The target was a cytoplasmic protein from Ustilaginaceae.

Target sequence: MESSSSSLAPTTQRSLKPALKPSKPKSSSTSSSKFPYDLPYAHLDLRTHPHLYRTGVGEQGVLMVQPYKSELVPHWRFKTPSIATSSSSKLHSIFQTYLDEGDFVGADMARKFIQMGYTRARRYANHKGGKKYVYDDESGPKGKGSKRTEIKRLERQDQDPDKVEAARIFKQVLDEKVWTNSEYVRLREEHQEWVKGQPVLTEDCEEVKRALLKDAEKERVVRKW

Starting binder: MGKYFERFVEISDKGYDDPSDFEREAKDIIKKTDDPEELERILRAYERVVKAFAELEKLEKEN

All structures and binding outcomes here are computational predictions, and none comes from an assay.

## Step 1: S20L+F53Y

Carrying S20L+F53Y, the binder was predicted to attach more firmly, and this variant became the parent. Binder position 20, in helix 2, rested against target Tyr135 as either serine or leucine, though leucine probably offered the ring more nonpolar surface. Position 53, in helix 3, had no steady target contact before or after. Neither substitution can take sole credit.

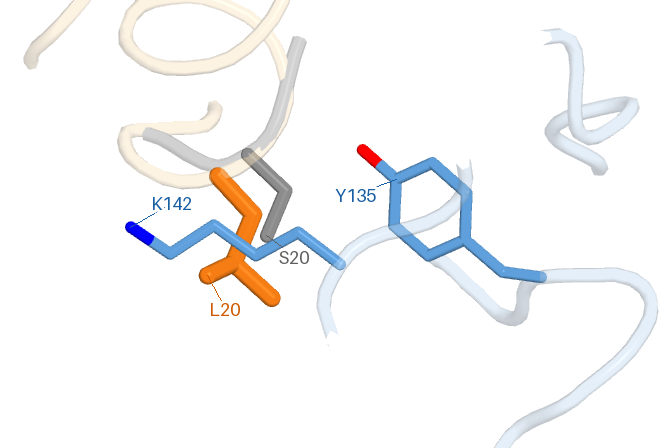
S20L beside target Tyr135 and Lys142, with the old side chain gray, the new one orange and target residues blue. Each close-up shows one of several predicted models, with close polar atoms joined by dashes; the discussion ignores those that don't recur across predictions.

## Step 2: E60D

For E60D, the predicted binding verdict was neutral, and the parent was kept. Near the end of binder helix 3, Glu60 formed a salt bridge with target Arg120 and both hydrogen-bonded to and packed against target Tyr124. Aspartate, one carbon shorter, preserved all of this.

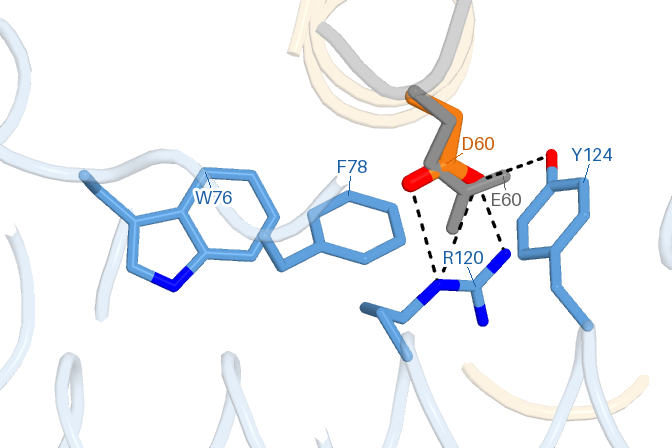
E60D with target Trp76, Phe78, Arg120 and Tyr124.

## Step 3: L59A

Predicted binding after L59A deteriorated sharply, so it was dropped. Leu59 in binder helix 3 had nestled against target Leu63, Val73 and Trp76, whereas alanine reached only Trp76. A methyl group probably left this hydrophobic patch underfilled. The binder's terminal Asn63 also traded its backbone hydrogen bond with target Lys79 for a bond to the backbone of target Phe78.

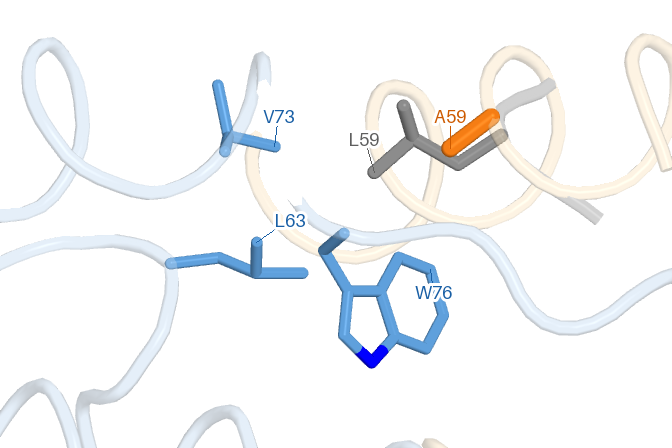
L59A with target Leu63, Val73 and Trp76.

## Step 4: A45G

With A45G, the binder was expected to hold on more firmly, and the substitution joined the parent. Ala45 in helix 3 had pressed against target Tyr37 and Asp38, which glycine only grazed. Meanwhile, binder Arg48 gained packing with target Asp38, and binder Val49 with target Met64. Glycine usually costs helix stability, but removing the methyl may have let the neighbors settle closer.

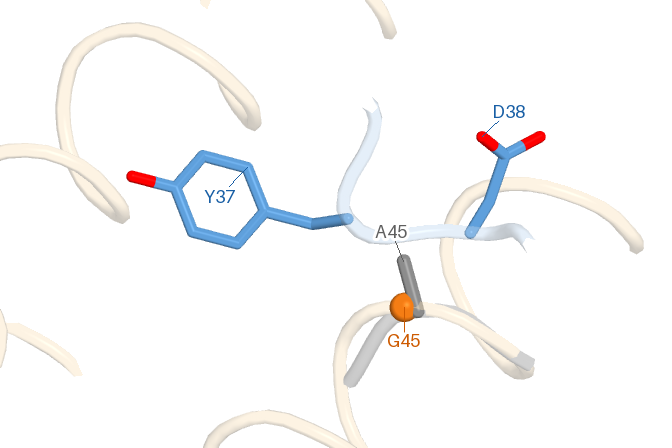
A45G with target Tyr37 and Asp38.

## Step 5: F5Y+S12V+Y16G

The computed verdict on F5Y+S12V+Y16G was unfavorable, and the parent stood. In binder helix 1, Tyr5 added a hydrogen bond to target Asp38, and Val12 lay against target Tyr37 as serine had. In the following loop, Tyr16 had packed against target Glu59 and Val62 and made a backbone hydrogen bond to target Arg120. Glycine kept none of these, making it the likeliest culprit.

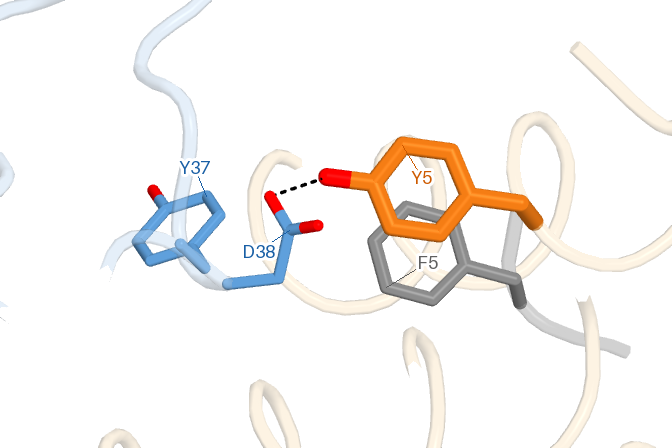
F5Y with target Tyr37 and Asp38.

## Step 6: D13Q+Y16M+D17N

Modelled binding after D13Q+Y16M+D17N fell steeply, and the set was discarded. Binder Gln13 lacked aspartate's hydrogen bonds to target Tyr37 and Gln60, while Met16 kept the backbone bond but lost tyrosine's packing. Neutral Asn17 gave up salt bridges to target Arg123 and Lys132 and contact with target Tyr133, gaining a hydrogen bond to target Arg120. Removing an acid from such basic surroundings was plausibly costly, though all three positions lost something.

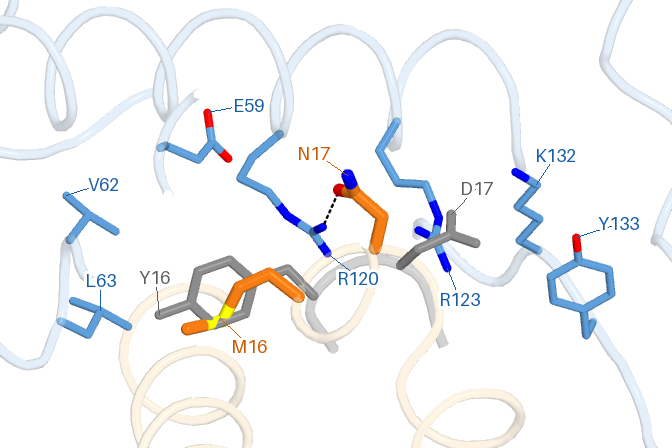
D17N and Y16M with target Glu59, Val62, Leu63, Arg120, Arg123, Lys132 and Tyr133.

## Step 7: S12V+Y16G

Carrying S12V+Y16G, the binder was predicted to attach far less firmly, so the parent stayed. Binder Val12 still met target Tyr37, Gly16 again had no steady partner, and binder Asp18 lost its salt bridge to target Arg148. The drop exceeded that of step 5, hinting that F5Y had cushioned it there.

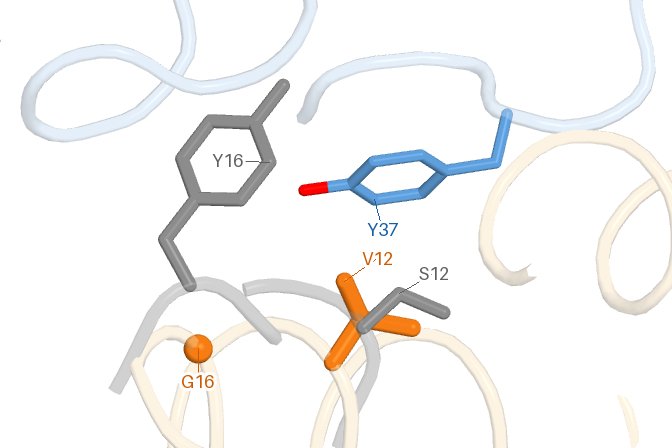
Y16G and S12V near target Tyr37, with the old binder laid onto the new pose.

## Step 8: R24D+Y53F+E60L

For R24D+Y53F+E60L, the predicted verdict was strongly unfavorable, and nothing was retained. Binder position 24 only brushed a target loop before and after, and position 53 stayed out of steady contact. Leu60 packed against target Phe78 and Arg120 but could not replace the salt bridge to Arg120 or the hydrogen bond to target Tyr124. Losing that carboxylate is the most evident explanation, although it was not tested alone.

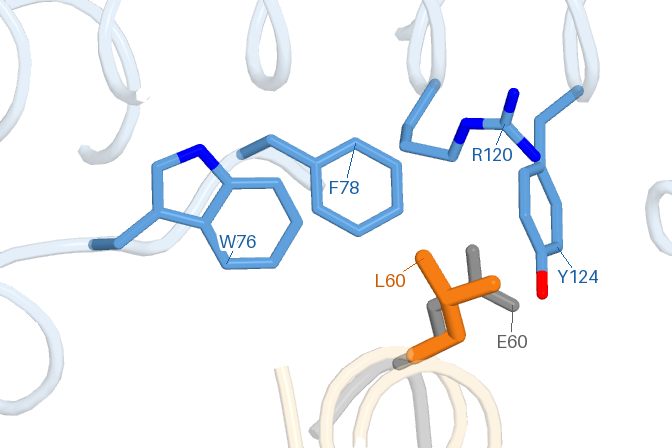
E60L with target Trp76, Phe78, Arg120 and Tyr124.

## Step 9: Y16G

Computed binding after Y16G alone deteriorated, and the parent kept its tyrosine. Glycine lost the packing against target Glu59 and Val62 and the backbone bond to target Arg120, which it now merely skimmed. The ring probably both covered target surface and steadied the binder loop. The decline was milder than in step 7, suggesting that S12V had added to the damage.

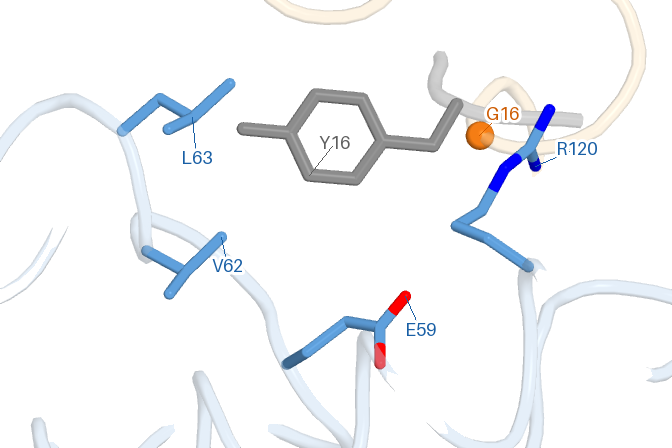
Y16G with target Glu59, Val62, Leu63 and Arg120.

## Step 10: R24Y

With R24Y, the binder was expected to grip less firmly, so it was set aside. Arg24 in binder helix 2 had scarcely reached target Gly143, while tyrosine lay against target Pro141 and Lys142. This added packing does not explain the decline, though arginine's charge may have been useful near target Asp137.

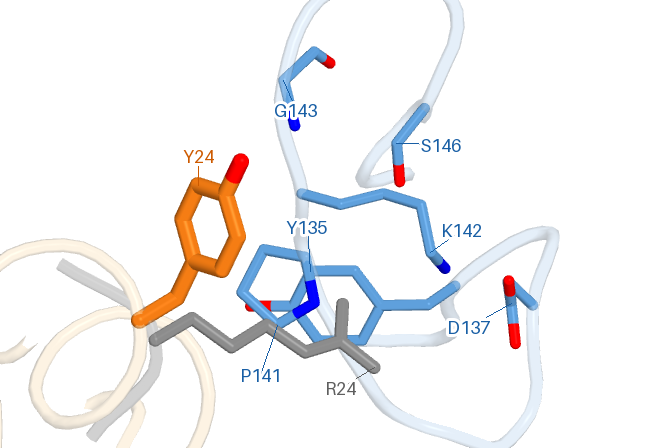
R24Y with target Tyr135, Asp137, Pro141, Lys142, Gly143 and Ser146.

## Step 11: E60D

Tried on the newer parent, E60D drew a neutral predicted verdict and was not adopted. Binder Asp60 lacked glutamate's packing against target Phe78 but held on to target Arg120 and Tyr124. The carboxylate apparently mattered more than the length of the side chain.

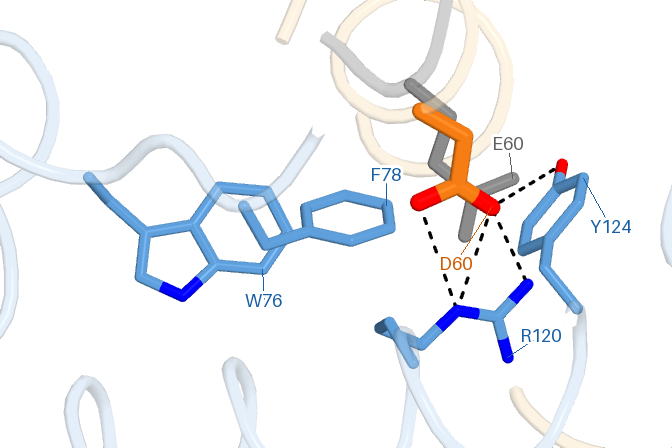
E60D with target Trp76, Phe78, Arg120 and Tyr124.

## Step 12: L59Y+E60W

Predicted binding after L59Y+E60W worsened greatly, and the pair was rejected. In the parent, Leu59 sat against target Leu63 and Val73, and Glu60 paired with target Arg120 and Tyr124. The variant could not be placed reliably, so its contacts are unknown. Two bulky rings may have crowded the site while also removing the acid.

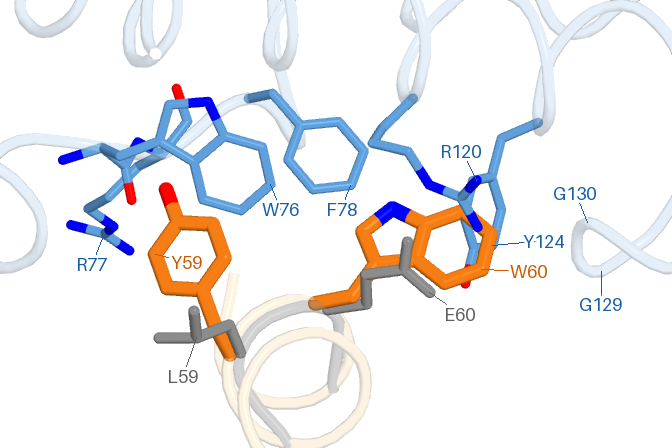
E60W and L59Y laid onto the earlier design's pose, with target Trp76, Arg77, Phe78, Arg120, Tyr124, Gly129 and Gly130.

## Step 13: E10R+D18S

Carrying E10R+D18S, the binder was modelled as attaching less firmly, leaving the parent in place. In the binder loop, Ser18 preserved aspartate's packing with target Tyr133 and hydrogen bond to target Tyr135, but lost the salt bridge to target Arg148. Glu10 in helix 1 had only grazed target Lys34, and arginine found no steady partner. The missing salt bridge seems the likelier cause, although the charge reversal may have contributed.

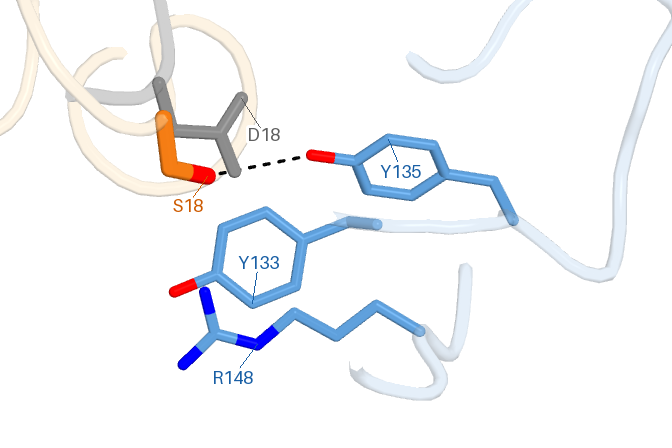
D18S with target Tyr133, Tyr135 and Arg148.

## Step 14: F5Y

For F5Y alone, the computed verdict was neutral, and the parent was unchanged. Binder Tyr5 kept phenylalanine's packing against target Asp38 and added a hydrogen bond to it. That bond may only have replaced one that the aspartate otherwise made with water.

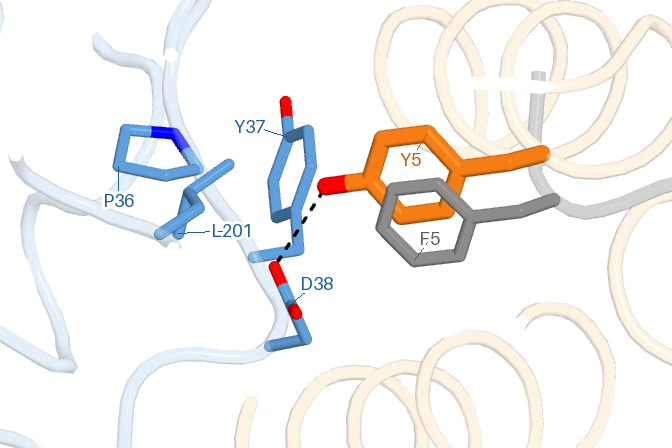
F5Y with target Pro36, Tyr37, Asp38 and Leu201.

## Step 15: E10L+D18W+L20D

Modelled binding after E10L+D18W+L20D deteriorated markedly, and the variant was dropped. The binder took up a different pose, with Leu10 out of steady contact. Trp18 hardly reached target Arg148 and lost aspartate's contacts with target Tyr133 and Tyr135, while Asp20 left Tyr135 and only brushed Tyr133. An acid at 20 apparently could not stand in for one at 18, but the shifted pose obscures individual effects.

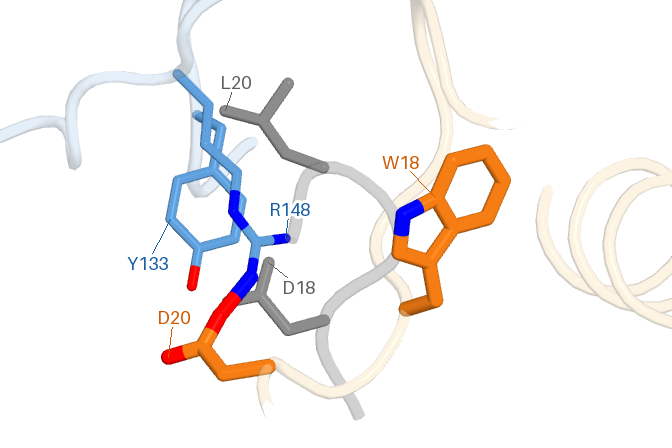
L20D and D18W near target Tyr133 and Arg148, with the old binder laid onto the new pose.

## Step 16: F5Y+I42V+R48V

With F5Y+I42V+R48V, the binder was predicted to attach more firmly, and all three were carried forward. Tyr5 again hydrogen-bonded to target Asp38, and position 42 in helix 3 had no steady contact either way. Binder Arg48 had lain along target Asp38, Leu39 and Pro40, with a hydrogen bond to the Leu39 backbone and a salt bridge to target Asp215. Valine instead packed against target Tyr41 and Met64.

Compact hydrophobic packing may have outweighed the lost polar bonds, even with binder Glu47 now close to the like-charged Asp215. Since F5Y alone was neutral, R48V is the leading explanation, but it was never isolated.

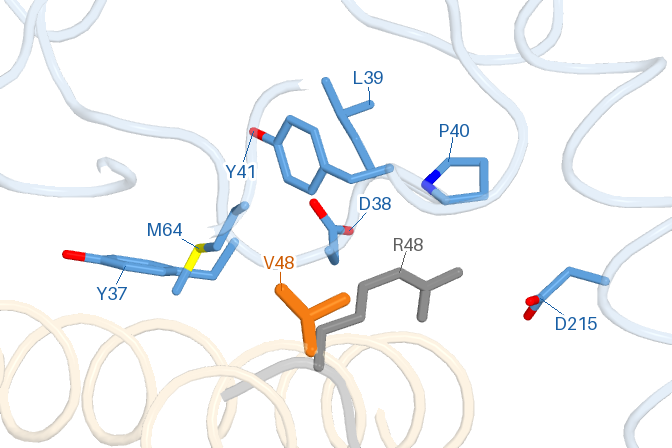
R48V with target Tyr37, Asp38, Leu39, Pro40, Tyr41, Met64 and Asp215.

## The resulting design

The best design came from step 16. It carried F5Y+S20L+I42V+A45G+R48V+F53Y and was predicted to bind far better than the starting binder, with a confidently modelled interface.

Final binder: MGKYYERFVEISDKGYDDPLDFEREAKDIIKKTDDPEELERVLRGYEVVVKAYAELEKLEKEN

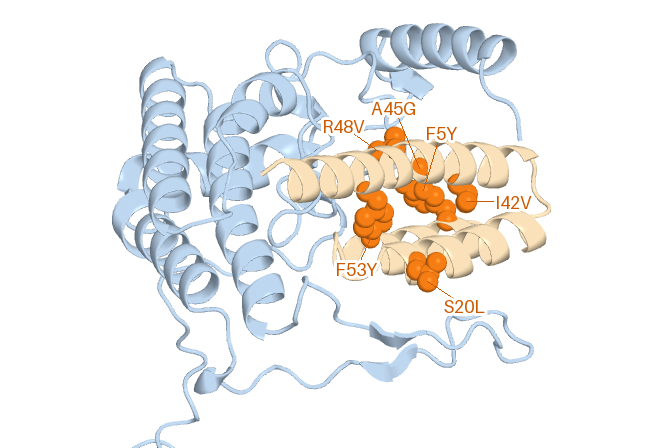
The whole final complex, with the target pale blue, the binder pale orange and side chains that differ from the start as orange spheres.

## What this target wants

The predictions favored acids facing the target's basic residues: binder Asp17 against Arg123 and Lys132, Asp18 against Arg148, and either glutamate or aspartate at 60 against Arg120 and Tyr124. Every variant that removed one of these acids fared worse, though always with other substitutions present.

Single substitutions supported binder Leu59 on the target's patch around Val73 and Trp76, Tyr16 in the loop near target Val62, and tiny Gly45 opposite target Tyr37 and Asp38. They also favored arginine over tyrosine at 24, where the final design formed a salt bridge to target Asp137. Binder Leu20 on target Tyr135 and Val48 on target Tyr41 and Met64 had support only in combination, while position 5 accepted phenylalanine or tyrosine.

The predictions argued against shrinking binder position 16 or 59, neutralizing the loop's acids, or placing large aromatics at 59 and 60 together. An added contact alone, as at positions 5 and 24, was not enough to improve predicted binding.